Student: The target is a peptidyl-prolyl cis-trans isomerase from the FCB group.

Target sequence: MAEVGGPPPVSGDTVTTESGLQYIVVASGDGAAPEQGQVVSVHYTGWFTDGRKFDSSVDRGEPIRFPLGTGRVIPGWDEGVALMKVGDKRRFIIPPALAYGERGHPAGIPPNSTLTFDVELVDVE

Starting nanobody sequence: EVQLVESGGGLVQAGGSLRLSCVASGIDITYDLLAWYRQPPGNERDWVATISLLLILYADSVKGRFTVSRDNAKNTLYLQMNSLEPEDTATYYCWDGDVDIWGQGTLVTVSS

Predicted starting complex, target first:
Amino acid sequence: MAEVGGPPPVSGDTVTTESGLQYIVVASGDGAAPEQGQVVSVHYTGWFTDGRKFDSSVDRGEPIRFPLGTGRVIPGWDEGVALMKVGDKRRFIIPPALAYGERGHPAGIPPNSTLTFDVELVDVE
Amino acid sequence: EVQLVESGGGLVQAGGSLRLSCVASGIDITYDLLAWYRQPPGNERDWVATISLLLILYADSVKGRFTVSRDNAKNTLYLQMNSLEPEDTATYYCWDGDVDIWGQGTLVTVSS
């Protein structure tokens, strides 16, 4: 699926947490807030700062699942998703310190990558 | 014992397709960063594609022709290779980046 460059525009104030994670509230839900260690179901789309999409669970039609706060995802995700409740949609802007750092990853992630994600918390088990 | 075992390599004509598999045993790869690399004859091992929970990335030389995927129920990583070119000739390796373990490799030969 071809996409026009960059994430779609969103409106709202950017919030910066103490760790340097940034987010914009796109939509708010009424569902449950997850607790440490609970399995969450999440839809996401991710972009690099140059606007190229690198992945989307929405394009695959199935959310990802992981135990929250256990280091199975990058630190910005463990922090960011912990702030959500089911039905929330947020844009996260994740600095390298909360992603893959100054070194990046030899499997194709450049040094000092800031990653942008649109994230929807779909369910908590 | 932890192992990654590749299969699906072989000889194929240019323009053809192959699907490589990498079966993991002794470890659950569900949350791991997994990658495919290839080593052309006489050359260094080059990165091909990455899949993790959060991202899928491709080297520029294979974008649009190769697709990485996984089936967590089978504990298996896949590489679908379409529109193969002679330059894709290499031994293909899967790698689990979280535990730093490589498979033994599977040879792909693309003839003109």

Tutor: All the structures and binding effects we discuss come from computational prediction, not from measurements at the bench.

Student: With the starting nanobody as our template, what do the mutations Tyr31Gln, Ser52Leu and Trp95Asn do together?

Tutor: That variant ranks far worse. In the template, binder Tyr31 lies against target Phe66, Pro67 and Arg72, Ser52 grazes target Tyr100, and Trp95 meets target His105. The variant cannot be placed reliably on the target, and no single mutation can be blamed.

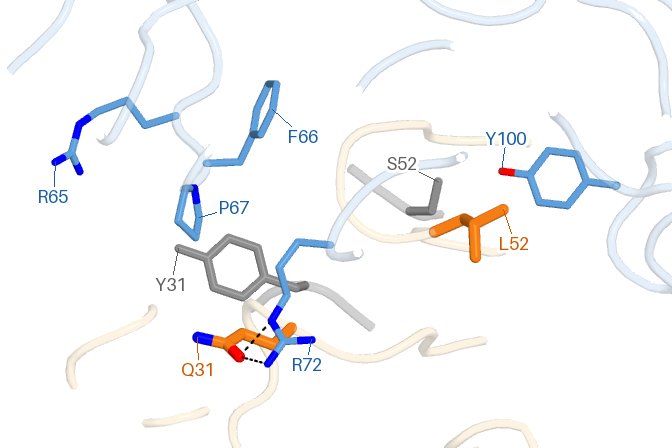
Tyr31Gln and Ser52Leu, with old side chains in gray, new ones in orange, and target residues including Phe66, Arg72 and Tyr100 in blue. Each close-up shows one of several predicted models, with close polar atoms joined by dashes; the text counts only contacts that most of the models share.

Student: What about Leu33Met, in CDR1?

Tutor: It ranks about the same, so the template stays. Leucine touches target His105, while methionine also reaches Tyr100 and Ile109, with no evident benefit.

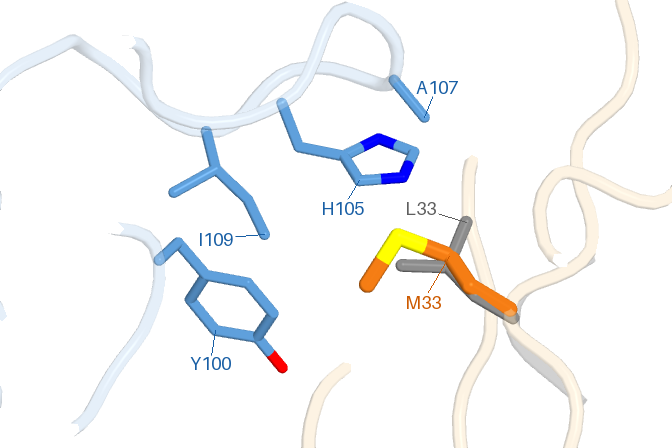
Leu33Met beside target Tyr100, His105 and Ile109.

Student: And Leu53Ile, Leu54Phe and Leu55Thr, in CDR2?

Tutor: This is a far poorer predicted binder. The three leucines cover a largely hydrophobic site: Leu53 at target Ile64 and Phe66, Leu54 at target Val73, Ile74 and Trp77, and Leu55 at target Phe54, Tyr100 and Ile109. Reshaping all three may spoil that fit, but there is no dependable structure to show how.

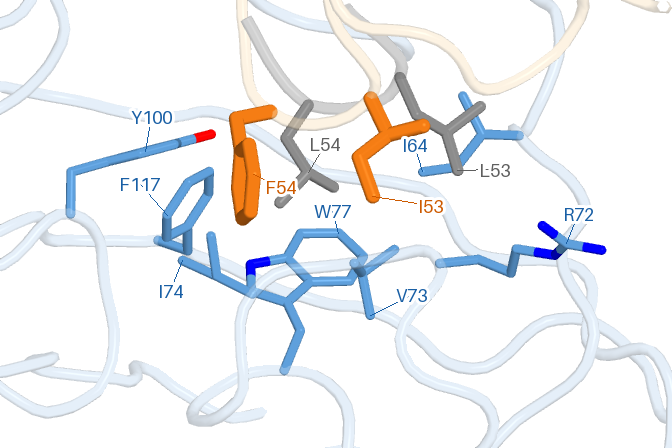
Leu54Phe and Leu53Ile laid onto the template's pose, near target Ile64, Val73 and Trp77.

Student: How does Leu53Phe fare?

Tutor: It underperforms badly in silico. The residue keeps its backbone hydrogen bond to target Tyr44, still touches target Ile64 and Phe66, and adds Val73. Those contacts don't explain the drop; perhaps the rigid ring is too bulky.

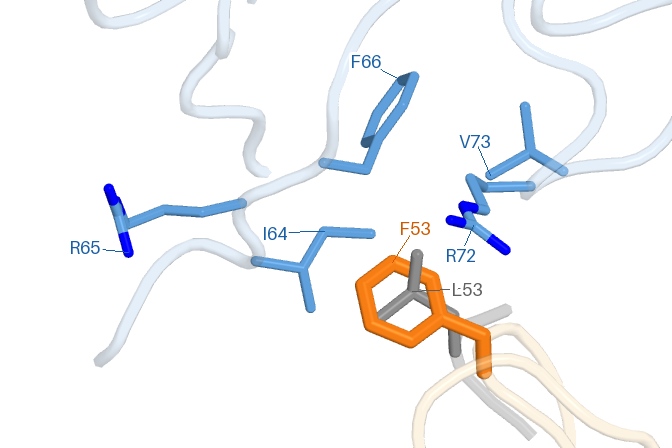
Leu53Phe beside target Ile64, Phe66 and Val73.

Student: And Leu53Met?

Tutor: It ranks about level with the template, which is kept. The bond to target Tyr44 and the contact with Ile64 remain, while the one with Phe66 goes. A flexible hydrophobic chain seems an adequate substitute for leucine.

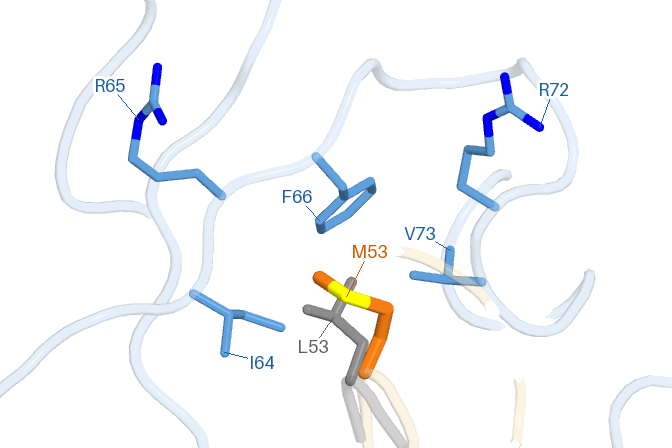
Leu53Met near target Ile64 and Phe66.

Student: What happens with Leu33Asn?

Tutor: It is predicted to bind far worse. The leucine that touched target His105 becomes a polar amide, and no convincing complex emerges. Since methionine is tolerated, this position probably needs hydrophobic character.

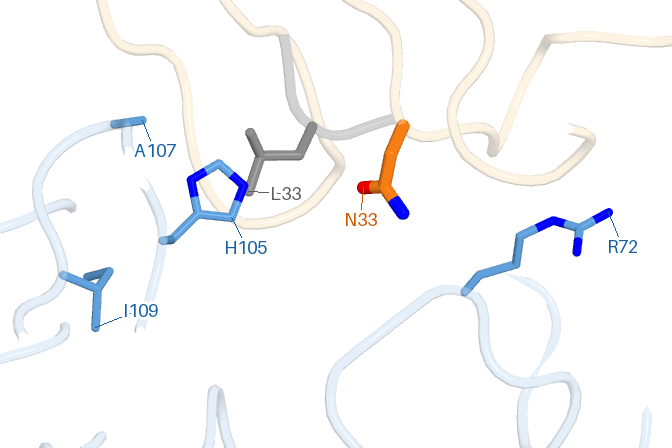
Leu33Asn near target His105, Ala107 and Ile109.

Student: What about combining Tyr31Phe, Leu33Ile and Ser52Leu?

Tutor: The combination ranks far worse. The original residues sit by target Phe66, His105 and Tyr100, respectively, but the new arrangement is too uncertain to read. Ser52Leu appears in both this variant and the first, so crowding there is possible, though neither isolates it.

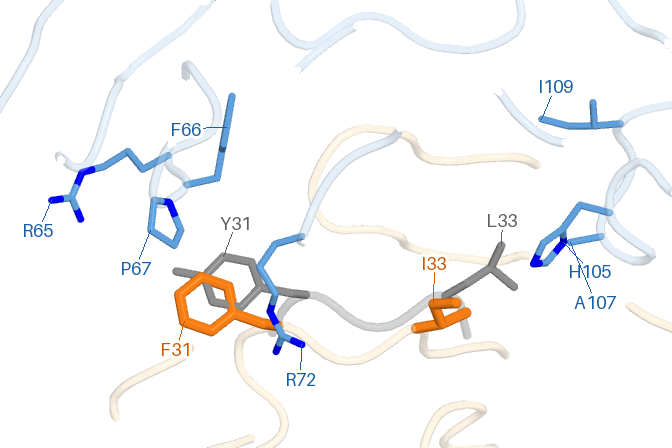
Tyr31Phe and Leu33Ile near target Phe66, Arg72 and His105.

Student: What does Leu54Ile do?

Tutor: It outperforms the template in silico and replaces it. Isoleucine keeps the contacts with target Val73, Ile74 and Trp77 and adds Phe117, while binder Leu53 now meets target Val73. Moving the side chain's branch point apparently suits this hydrophobic pocket, without any added mass.

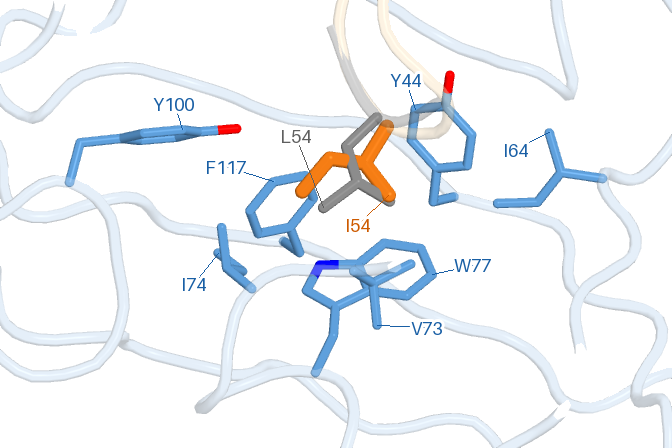
Leu54Ile among target Val73, Ile74, Trp77 and Phe117.

Student: And Tyr31Phe, Thr50Ile and Ile54Arg together?

Tutor: They make a far poorer predicted binder, with no trustworthy placement. Binder Thr50 hydrogen-bonds to the backbone of target Ala107, and isoleucine lacks its hydroxyl. Arginine brings charge to the hydrophobic pocket, and position 31 loses a hydroxyl too. Any of these could contribute.

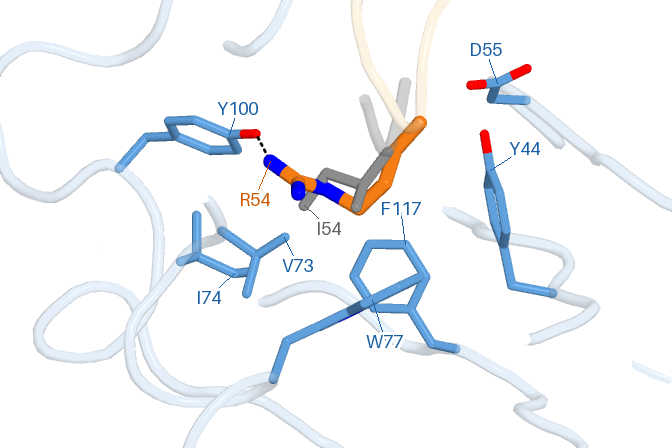
Ile54Arg near target Val73, Trp77 and Phe117.

Student: How about Tyr31Lys?

Tutor: It ranks far worse. Lysine still touches target Arg72 but loses Phe66 and Pro67, and binder Leu53 also parts from target Phe66. The tyrosine ring probably supplies a broad surface that a slender, charged chain cannot.

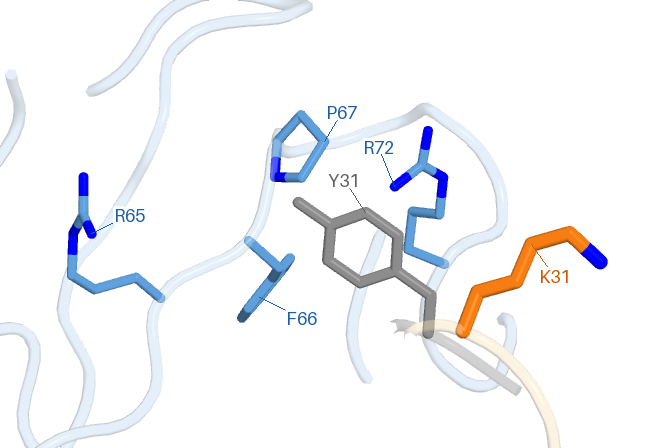
Tyr31Lys beside target Phe66, Pro67 and Arg72.

Student: What comes of Leu53Ser?

Tutor: This variant is predicted to bind far worse. Serine hydrogen-bonds to the backbone of target Arg72, but gives up the bond to target Tyr44 and the contacts with Ile64, Phe66 and Val73. The new polar interaction seems poor compensation for that hydrophobic packing.

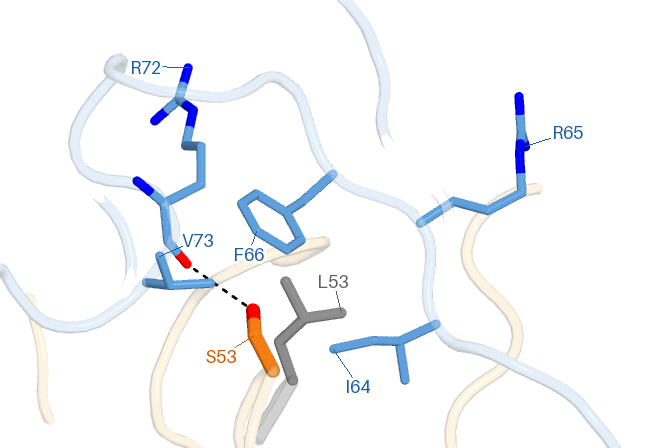
Leu53Ser near target Ile64, Phe66, Arg72 and Val73.

Student: And Trp95Gln, in CDR3?

Tutor: The ranking hardly moves, and the template keeps tryptophan. Glutamine loses the contact with target His105 and finds no lasting replacement, suggesting that this ring contributes little here.

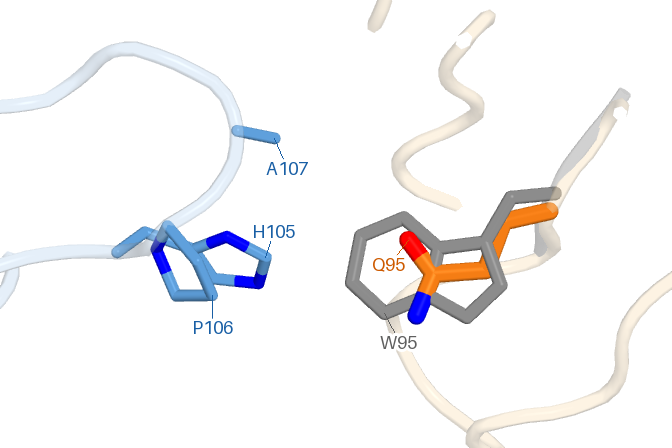
Trp95Gln near target His105 and Pro106.

Student: What about Tyr31Asn?

Tutor: In silico, it underperforms by a wide margin. Like lysine, asparagine retains only target Arg72. Two different replacements now lose target Phe66 and Pro67, strengthening the inference that the ring matters.

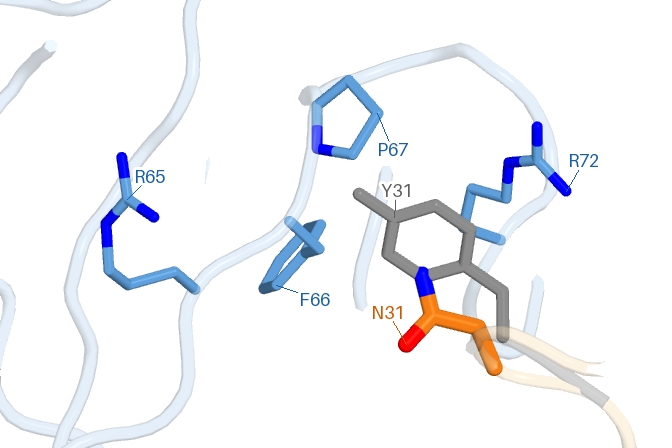
Tyr31Asn beside target Phe66, Pro67 and Arg72.

Student: How does Ile56Arg, in CDR2, compare?

Tutor: It ranks better and becomes the template. Arginine preserves the backbone hydrogen bond and packing with target Asp55, and adds contact with target Arg60. That brings two positive charges close together; the extra packing, or the nearby acidic Asp55, may offset the repulsion.

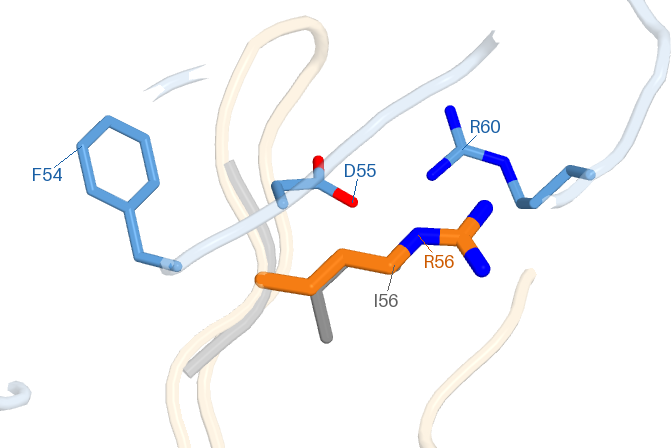
Ile56Arg beside target Asp55 and Arg60.

Student: And Leu57Ala?

Tutor: That is a far poorer predicted binder. Leucine spans target Phe48, Phe54, Gly108 and Ile109, whereas alanine holds none of them. Binder Leu55 also loses target Tyr100, although it gains a backbone hydrogen bond to target Asp55. A methyl group is probably too short to cover this patch.

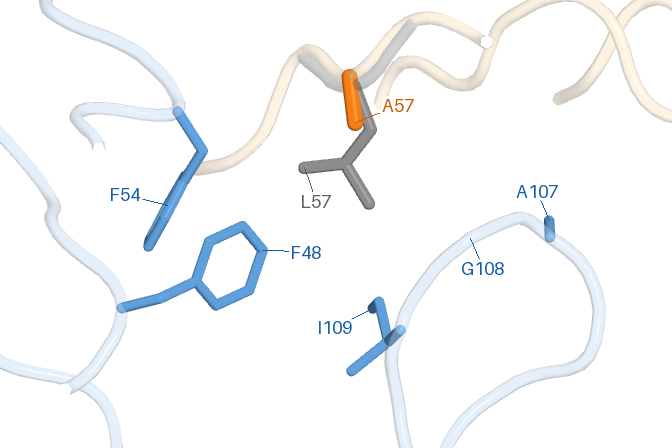
Leu57Ala near target Phe48, Phe54, Gly108 and Ile109.

Student: What do Leu33Gly, Ala35His and Ile54Val do?

Tutor: Together they rank far worse, leaving the binding geometry unresolved. Glycine removes the side chain by target His105, histidine adds bulk where alanine just brushes target Ala107, and valine shortens the residue by target Trp77 and Phe117. Their effects cannot be separated.

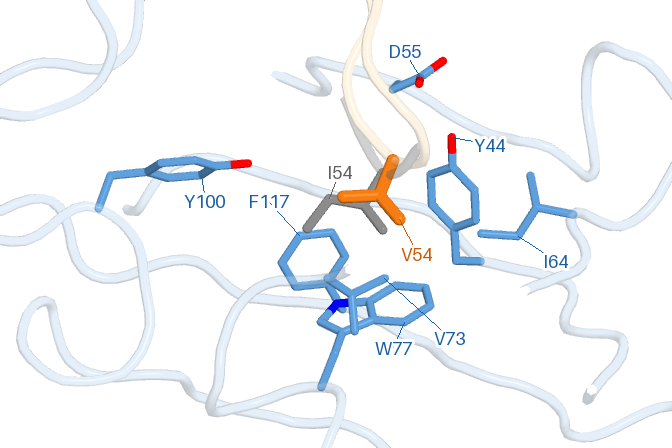
Ile54Val near target Val73, Trp77 and Phe117.

Student: What about Leu53Val, Leu55Met and Gly97Ser?

Tutor: This variant is predicted to bind better and becomes the template. Binder Val53 retains target Phe66 and Val73 but loses Arg72 and the bond to Tyr44. Binder Met55 keeps target Phe54, Tyr100 and Ile109 and adds Phe48. In CDR3, Ser97 hydrogen-bonds to target His105, where glycine had no consistent partner. Binder Tyr37 also gains a hydrogen bond to the backbone of target Pro106, which binder Trp95 now touches. The gains plausibly outweigh the losses, but the credit belongs to the set.

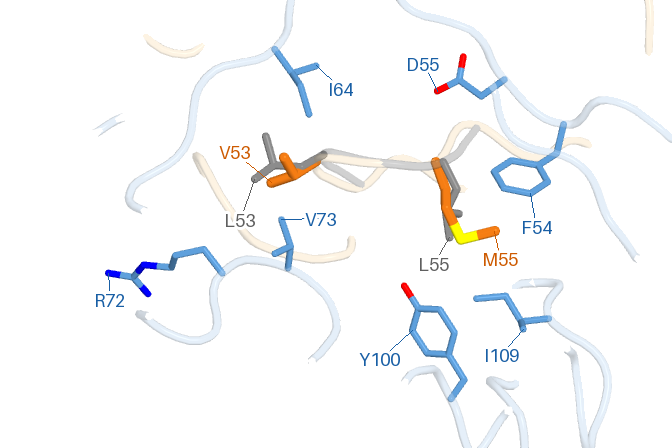
Leu55Met and Leu53Val near target Phe54, Val73, Tyr100 and Ile109.

Student: And Ile54Arg on its own?

Tutor: It ranks far worse, so isoleucine stays. Arginine keeps the pocket contacts, adds target Tyr44 and hydrogen-bonds to target Tyr100, which binder Leu33 now touches too. However, binder Trp47 loses its hydrogen bond to target Ala107, and binder Val53 loses target Phe66. Burying a charge probably costs more than the new contacts return.

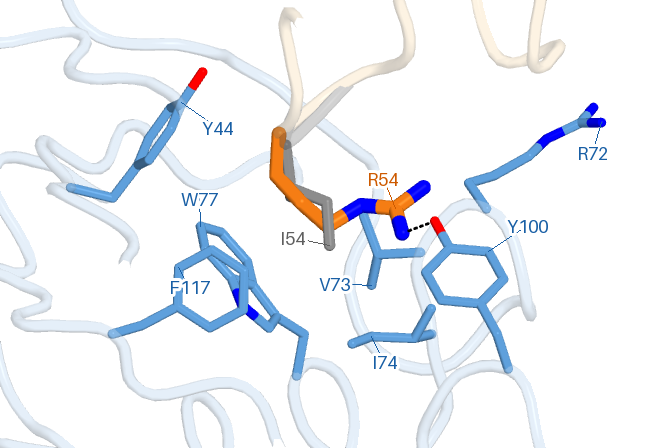
Ile54Arg among target Tyr44, Trp77, Tyr100 and Phe117.

Student: Which design is best overall?

Tutor: The one carrying Leu53Val, Leu54Ile, Leu55Met, Ile56Arg and Gly97Ser. It ranks far better than the start, and its interface is predicted with confidence.

Final sequence: EVQLVESGGGLVQAGGSLRLSCVASGIDITYDLLAWYRQPPGNERDWVATISVIMRLYADSVKGRFTVSRDNAKNTLYLQMNSLEPEDTATYYCWDSDVDIWGQGTLVTVSS

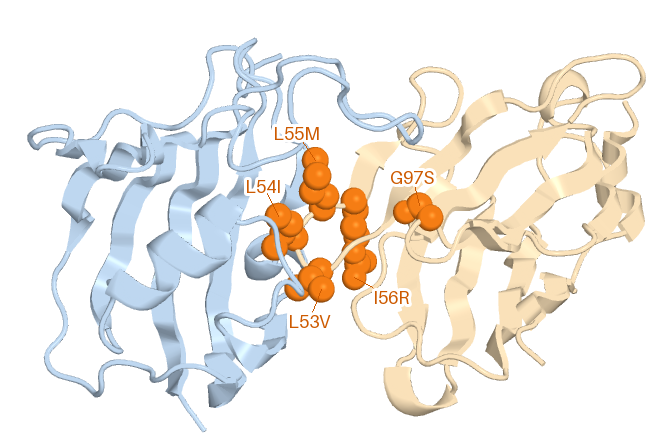
The whole final complex, with the target in pale blue, the binder in pale orange and the side chains that differ from the start as orange spheres.

Student: So what does this target want from a binder?

Tutor: The predictions favor a closely fitted, hydrophobic CDR2. That means a moderately sized, nonaromatic hydrophobic residue at binder position 53, isoleucine at 54 against target Trp77 and Phe117, methionine or leucine at 55, and leucine at 57 over target Phe48 and Phe54. Arginine suits position 56, beside target Asp55.

Around that core, they favor tyrosine at binder position 31 and leucine or methionine at 33. The best design also hydrogen-bonds to the target's His105 to Ala107 loop through binder Tyr37, Trp47, Thr50 and Ser97, though none of these is tested alone.

They disfavor charge at binder position 54, phenylalanine or serine at 53, lysine or asparagine at 31, asparagine at 33, and shortening 57 to alanine. Added contacts alone do not ensure better predicted binding; the side chain's shape and polarity appear to matter more.